# A nanobody against a bacterial DUF6916 protein, substitution by substitution

We begin with a 120-residue nanobody that rests its CDR2 and CDR3 loops against the strands and neighbouring loops of a bacterial DUF6916 domain-containing protein. All the structures and binding effects we will discuss are computed, and none has been measured.

Here is the target: MVAKLHKQDFEPHLNEQFIVHSNEIGPVEMDLVKVSGQTTGKLESFSLLFCTAEGKAFRHNTCQVTHPAMGDFPLFLGPVDTGKTDGIYYEAVFNYIINNNKEG

And here is the starting nanobody: QVQLQESGGGLVQPGGSLRLSCTASESIISKYNMGWYRQISGKERELVARIGRFGGGTDYSDSVKGRFTITRDNTKNTVYLQMNSLKRGDTAVYYCNAKRLTLDGLTDIWGQGTQVTVSS

A model of the two together, with the target as the first chain:
């Protein structure tokens, strides 16, 4: 059982490291290098960009992620081509429908 | 044990410049997110600037944006803080910091600090 993740949960941790547990290559130290997103009408969309120096890549998969302040949570991560050569980049993308019926 | 050594602090007039350096005792800073913090007398230690391991990802407090620049030189195992247009409010002890998260937990290393005094 995992609480819903929001952009604001990650913003304080920009440029911090996360441990991403890949079944394919084991634990990987990743840096959160970008948090992007917007709310448009009833849709909250955001993305996370991570970077690692790890020499082996892993394919799109749901990985358990560990961070000292955020605890343990799953992320669906996949490699992305940024054109940069300073590491391997991974992205997680979130799309939520915003529910405004709290008064009901 | 990894140790951080700051240097370059001192007395400077308002409007002046200083360059702080921080060198690690072992050639390992490429594995760490590096930062500069400061403690103004009577206040809590606060972030000044930090620099990630990749792509020049830098972060500055609003009070120093445009005046201070953090850089790292992994070949010299050193991180720098270039401080321009110094103000009296920049007077503080400046600390170098190195952070790395591994399976064993968070490593959080601090230097001893270097005094910067901005005064006529």
């Amino acid at each position: 059982m995992v609480a819903k993740l929001h952009k604001q949960d990650f913003e304080p941790h920009l440029n911090e490291q996360f441990i991403v547990h890949s079944n394919e290559i084991g634990p990987v130290e990743m840096d959160l290098v970008k948090v992007s997103g917007q709310t448009t009408g009833k849709l909250e969309s955001f993305s996370l960009l991570f970077c690692t120096a790890e020499g082996k890549a892993f394919r799109h998969n749901t990985c358990q992620v560990t961070h000292p302040a955020m605890g343990d949570f799953p992320l669906f991560l996949g490699p992305v081509d940024t054109g940069k050569t300073d590491g391997i980049y991974y992205e997680a993308v979130f799309n939520y429908i915003i529910n405004n019926n709290k008064e009901g | 044990q990894v140790q951080l050594q700051e240097s370059g602090g001192g007395l400077v007039q308002p409007g002046g410049s200083l360059r702080l350096s921080c060198t690690a005792s072992e050639s390992i800073i490429s594995k760490y997110n590096m930062g500069w913090y400061r403690q103004i007398s009577g206040k809590e230690r606060e972030l000044v600037a930090r620099i990630g391991r990749f792509g020049g990802g830098t972060d500055y407090s609003d009070s120093v944006k445009g005046r201070f620049t953090i850089t790292r030189d992994n070949t010299k195992n050193t991180v720098y803080l270039q401080m321009n247009s110094l103000k009296r409010g920049d007077t503080a002890v400046y600390y170098c910091n190195a952070k790395r998260l591994t399976l064993d937990g968070l490593t959080d290393i601090w230097g001893q600090g270097t005094q910067v005094t901005v005064s006529s």

Numbering runs sequentially along each chain, without an antibody scheme. From CDR1, Asn33 hydrogen-bonds to the backbone of target Asn15. In CDR2, Arg50 pairs with target Glu16, and Arg53 with target Glu29 and Asp31. Phe54 lies over the target's Asp31, Cys51, Thr52 and Ala53, while the backbone of Gly55 bonds to target Asp86.

In CDR3, Arg100 also pairs with target Glu29. Leu101 makes a backbone hydrogen bond to target Gln17 and nestles against it and the target's Phe18, Ile19 and Pro68. Leu103 touches target Pro27. This is our first working design, and each step is compared with the best so far.

## L101Q and L103R

We first try L101Q with L103R, and the pair scores far below the working design. Both leucines had rested on largely nonpolar surface, around the target's Ile19, Pro68 and Pro27. Polar replacements plausibly suit it poorly, but the variant has no reliable placement, so we cannot inspect its contacts or separate the substitutions. We keep both leucines.

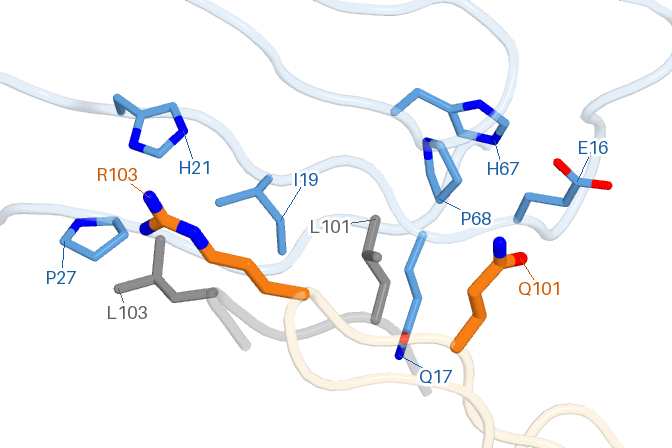
L101Q and L103R near target Gln17, Ile19, Pro27 and Pro68, with old side chains gray, new ones orange and target residues blue. Only one of the repeated predictions is pictured each time, with dashes for its possible hydrogen bonds; the discussion ignores those that don't recur across predictions.

## N33Y

N33Y is expected to make little difference. The asparagine's hydrogen bond to the backbone of target Asn15 gives way to a ring lying against Asn15 and Glu16. Nearby, binder Thr102 comes to touch target Glu29, while Arg53 loses its salt bridge there. Gains and losses seem to cancel, and Asn33 stays.

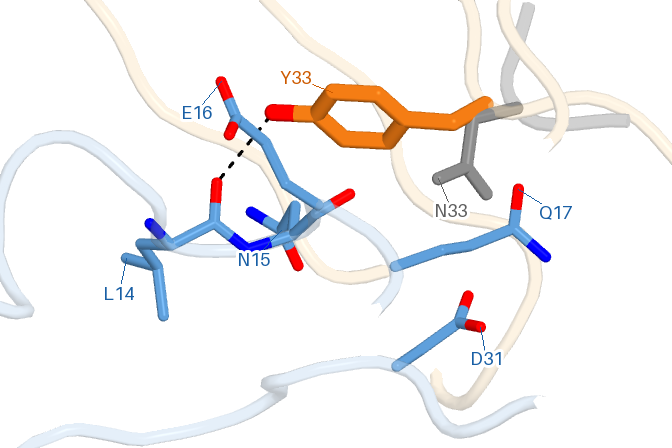
N33Y beside target Asn15, Glu16 and Gln17.

## G55H, G56S and L103A

Together, G55H, G56S and L103A are predicted to strengthen binding. His55 retains the glycine's backbone bond to target Asp86 and adds side-chain contact with it. Ser56 grazes the target's Asn15 and Val33, where glycine had no consistent contact, and Ala103 still reaches target Pro27. Filling out CDR2 may be what helps, though we cannot divide the credit. All three enter the working design.

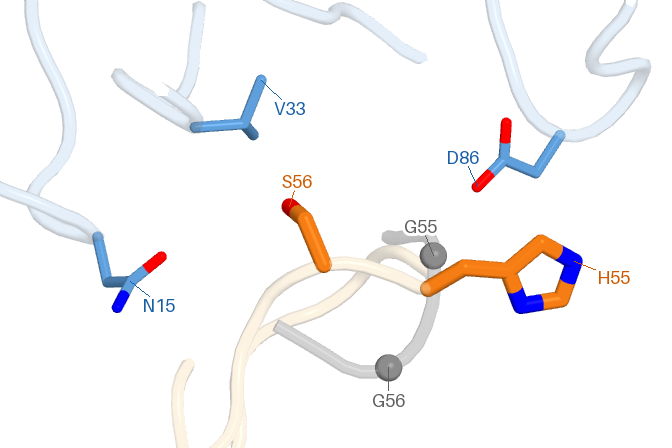
G55H and G56S with target Asn15, Val33 and Asp86.

## G52Y

Next comes G52Y, which scores above the working design. Glycine made no lasting contact, whereas tyrosine settles against target Asn15, probably because a flat ring can cover an exposed amide.

The neighbours adjust too. Binder Arg53 gains a hydrogen bond to target Gln17, Phe54 reaches target Glu29, and Ser56 replaces His55 in leaning on target Asp86. Binder Asn33 gives up its bond to the Asn15 backbone. We carry Tyr52 forward.

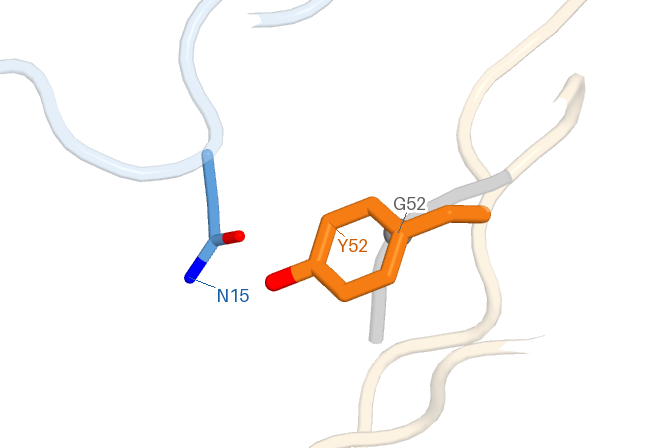
G52Y next to target Asn15.

## Y52L, F54T and L101M

The combination of Y52L, F54T and L101M is expected to hurt badly. Leu52 still meets target Asn15. Thr54 hydrogen-bonds to target Asp31 but no longer reaches Glu29, and Met101 swaps contact with target Phe18 for Thr66. Meanwhile, binder Arg53 loses its salt bridge to Asp31 and its hydrogen bond to Gln17. That disruption could matter, but no single substitution can be blamed, and we adopt none.

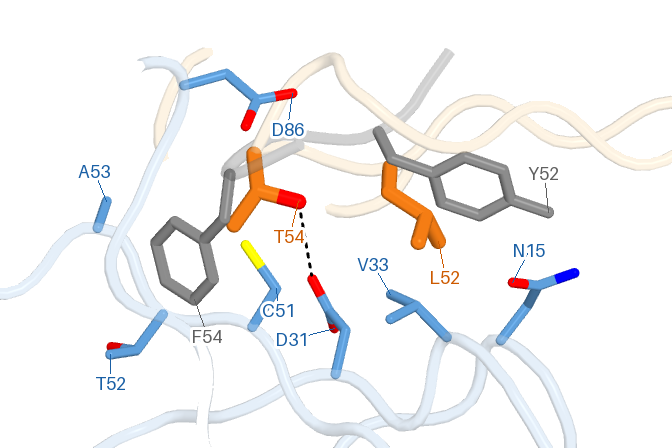
F54T and Y52L among target Asn15, Asp31, Cys51, Thr52 and Ala53.

## F54V and G57P

With F54V and G57P, the prediction is for stronger binding. Valine covers less than phenylalanine did, keeping the target's Asp31 and Cys51 and adding Val33. Proline rests on target Asn15, where glycine had no stable contact, and may stiffen the loop.

Binder His55 now leaves the target's Val33 and Cys51 and hydrogen-bonds to Asp86 and Tyr89. Arg53 lies against target Asp31, giving up its hydrogen bond to Gln17. The benefit may come from this reseating of CDR2 as a whole. Both substitutions join the working design.

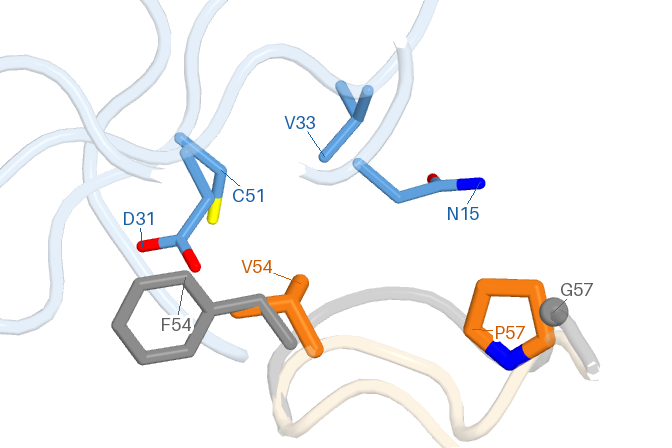
F54V and G57P with target Asn15, Asp31, Val33 and Cys51, the old binder overlaid on the new pose.

## N33H and V54M

Pairing N33H with V54M scores about level with the working design. His33 leans on target Gln17, which the asparagine only brushed. Met54 keeps valine's partners and extends to target Thr52. Both side chains seem to be accommodated, but the extra contact brings no clear gain, so Asn33 and Val54 remain.

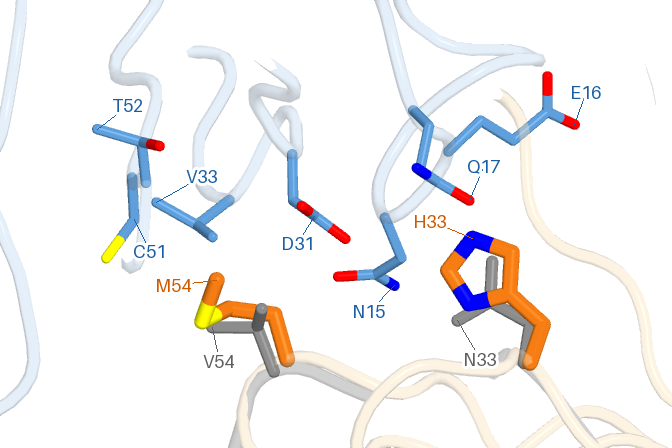
V54M and N33H near target Gln17, Asp31, Val33, Cys51 and Thr52.

## Y52H and V54Y

Y52H plus V54Y is predicted to weaken binding sharply. His52 stays against target Asn15 and adds a hydrogen bond to its backbone. Tyr54 keeps valine's contacts and bonds to the target's Asp86 and Tyr89, while binder His55 loses its own bond to Tyr89. Tyr54 may be competing with His55, but the contacts hardly explain so large a drop. Notice that new hydrogen bonds guarantee nothing. We set the pair aside.

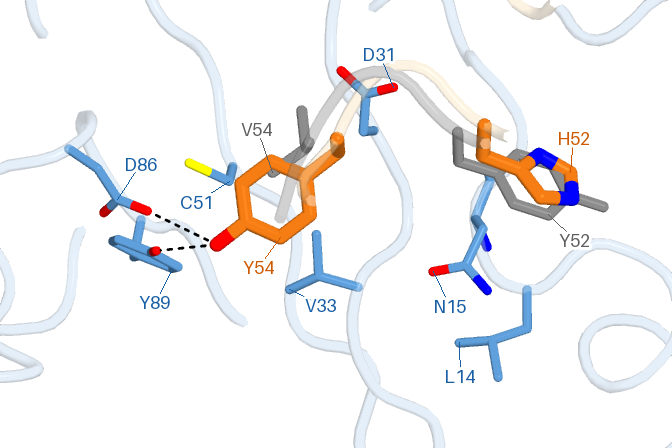
V54Y and Y52H with target Asn15, Asp31, Asp86 and Tyr89.

## Y52R and H55G

Now take Y52R with H55G, a variant that scores well below the working design. Arg52 trades the ring's contact with target Asn15 for a hydrogen bond and stretches to the target's Asp31 and Val33. Gly55 loses the histidine's hold on target Asp86 and Tyr89. Binder Arg53 and Val54 also stop resting against Asp31. Either substitution could be unsettling the loop, and we retain Tyr52 and His55.

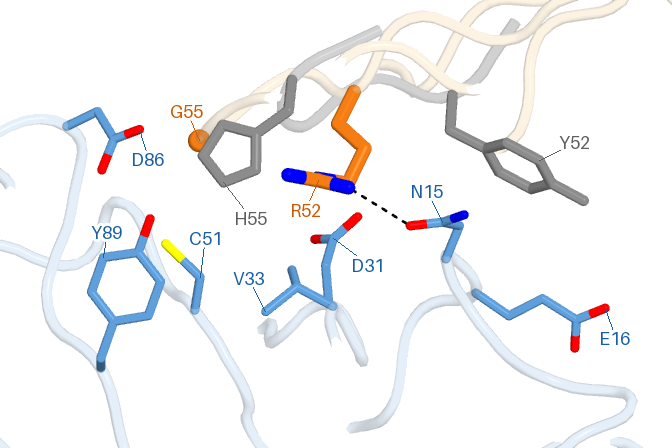
Y52R and H55G among target Asn15, Asp31, Val33, Asp86 and Tyr89.

## Y52W

On its own, Y52W is expected neither to help nor to hurt. Tryptophan covers target Asn15 as tyrosine does and also reaches Glu16. This suggests that either large ring will serve, and that tyrosine's hydroxyl is dispensable. With nothing gained, Tyr52 stays.

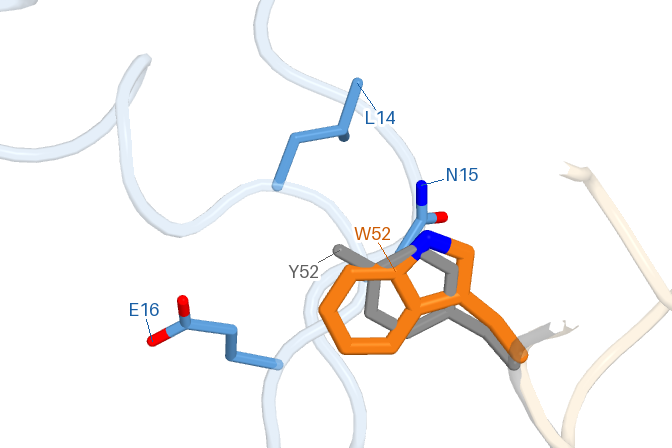
Y52W beside target Leu14, Asn15 and Glu16.

## R100I

For R100I, we see a large predicted weakening of binding. Arginine formed a salt bridge with target Glu29, whereas the shorter, uncharged isoleucine just skims target Gln17. Since this is a lone substitution, we can reasonably infer that the charge pairing matters, even with binder Arg53 serving the same glutamate. We keep Arg100.

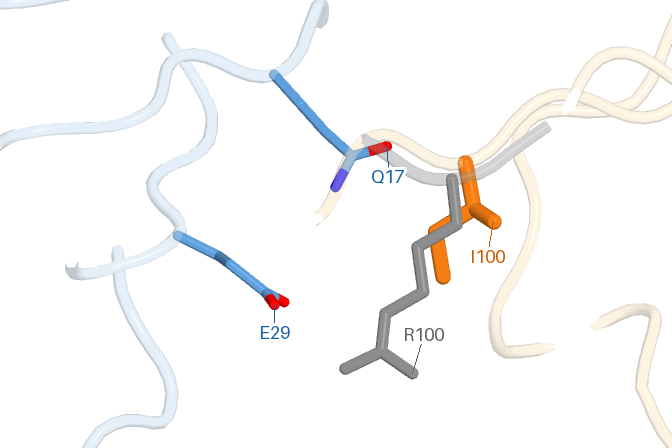
R100I with target Gln17 and Glu29.

## H55G and L101Y

Combining H55G with L101Y is expected to hurt a great deal. Glycine removes the side chain that engaged target Asp86 and Tyr89, and tyrosine brings a bulkier, more polar group to the leucine's site by target Ile19 and Pro68. No trustworthy arrangement of the complex emerges, so we cannot say which contacts survive or which change costs more. The working design stands.

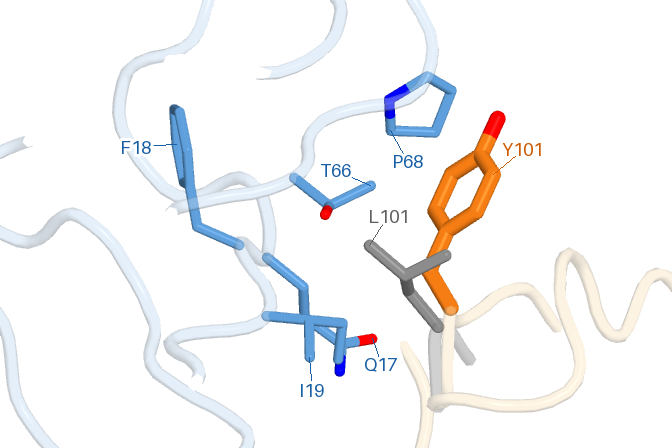
L101Y near target Gln17, Phe18, Ile19 and Pro68, with the variant overlaid on the earlier design's pose.

## L101N

L101N alone scores far below the working design. Asparagine preserves the backbone hydrogen bond to target Gln17, adds one to that residue's backbone, and still touches Pro68. But it loses the leucine's contact with the target's Phe18 and Ile19, and binder Pro57 leaves target Asn15. The added bond apparently cannot replace the nonpolar fit. Every variant replacing Leu101 has fared badly, including the one with nonpolar methionine, so shape may count too. Leu101 stays.

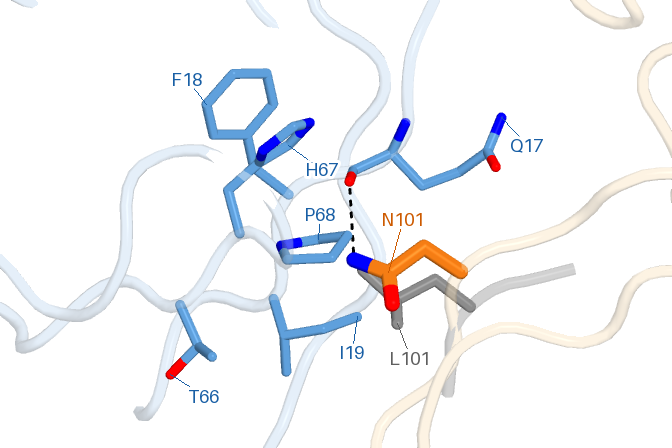
L101N against target Gln17, Phe18, Ile19 and Pro68.

## P57N

P57N leaves predicted binding essentially unchanged. Like proline, asparagine lies against target Asn15, and it adds a hydrogen bond. Binder Val54 gains contact with Asn15 but loses target Cys51. Proline's rigidity therefore seems inessential here, although with no advantage to the change we keep Pro57.

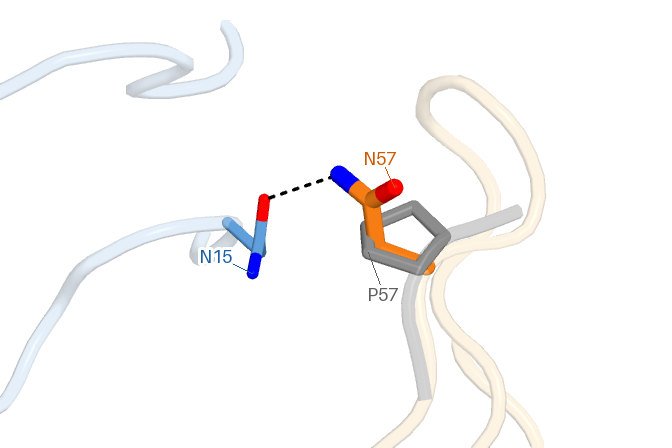
P57N next to target Asn15.

## R53H

With R53H, binding is predicted to weaken greatly. Arginine lay along target Gln17 and bridged both Glu29 and Asp31. Histidine touches and hydrogen-bonds to Asp31 alone. Being shorter and mostly neutral, it probably cannot satisfy this acidic pair, so Arg53 remains.

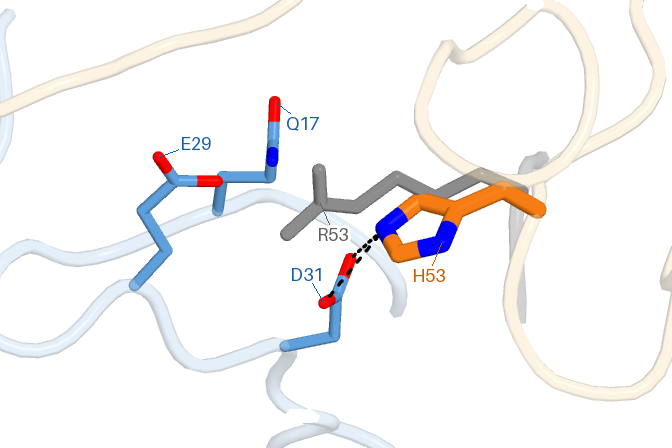
R53H facing target Gln17, Glu29 and Asp31.

## R53K

R53K is expected to hurt, though less than the histidine did. Lysine keeps the contact with target Gln17 and the salt bridge to Asp31, but misses Glu29. Positive charge thus seems to do part of the job, while arginine's broad guanidinium group can span both acids. We keep Arg53.

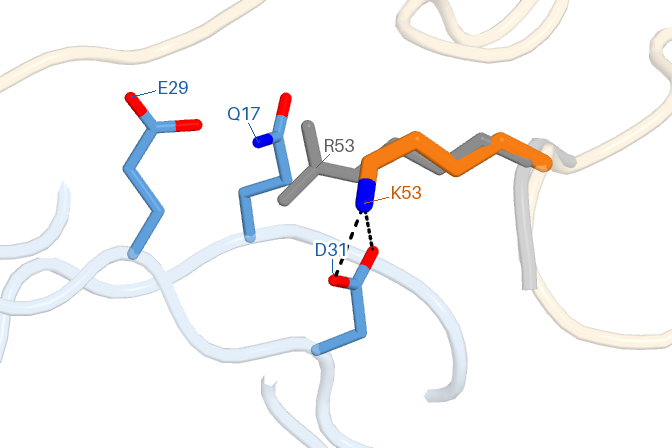
R53K with target Gln17, Glu29 and Asp31.

## What this target wants from a binder

Our best design carries G52Y, F54V, G55H, G56S, G57P and L103A. It scores far above the start, and its interface is predicted with confidence.

Here is its sequence: QVQLQESGGGLVQPGGSLRLSCTASESIISKYNMGWYRQISGKERELVARIYRVHSPTDYSDSVKGRFTITRDNTKNTVYLQMNSLKRGDTAVYYCNAKRLTADGLTDIWGQGTQVTVSS

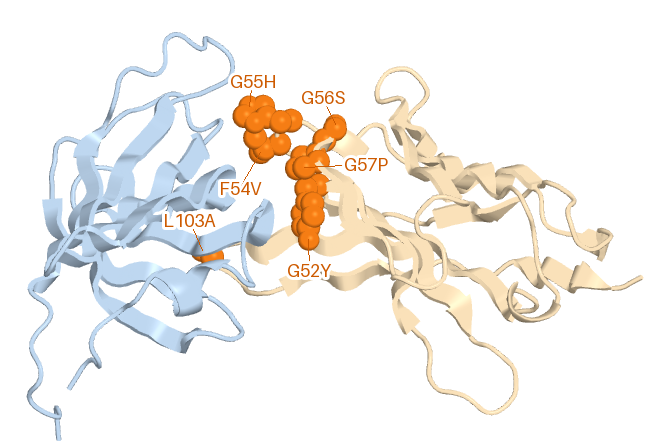
The whole final complex, with the target pale blue, the binder pale orange and side chains that differ from the start as orange spheres.

The predictions favor arginines at binder positions 53 and 100, facing the target's acidic Glu29 and Asp31, and leucine at 101, fitted against target Gln17, Phe18, Ile19 and Pro68. They also favor a large aromatic residue at 52, tyrosine or tryptophan, over target Asn15.

Histidine at binder position 55, bonded to target Asp86 and Tyr89, looks valuable, as does a nonpolar valine or methionine at 54 by target Val33 and Cys51, although both positions changed only alongside others. Position 57 accepts proline or asparagine, 33 appears tolerant, and alanine at 103 suffices to reach target Pro27.

What the predictions warn against is removing either positive charge, settling for lysine at 53, or giving up the nonpolar fit at 101 for an extra hydrogen bond.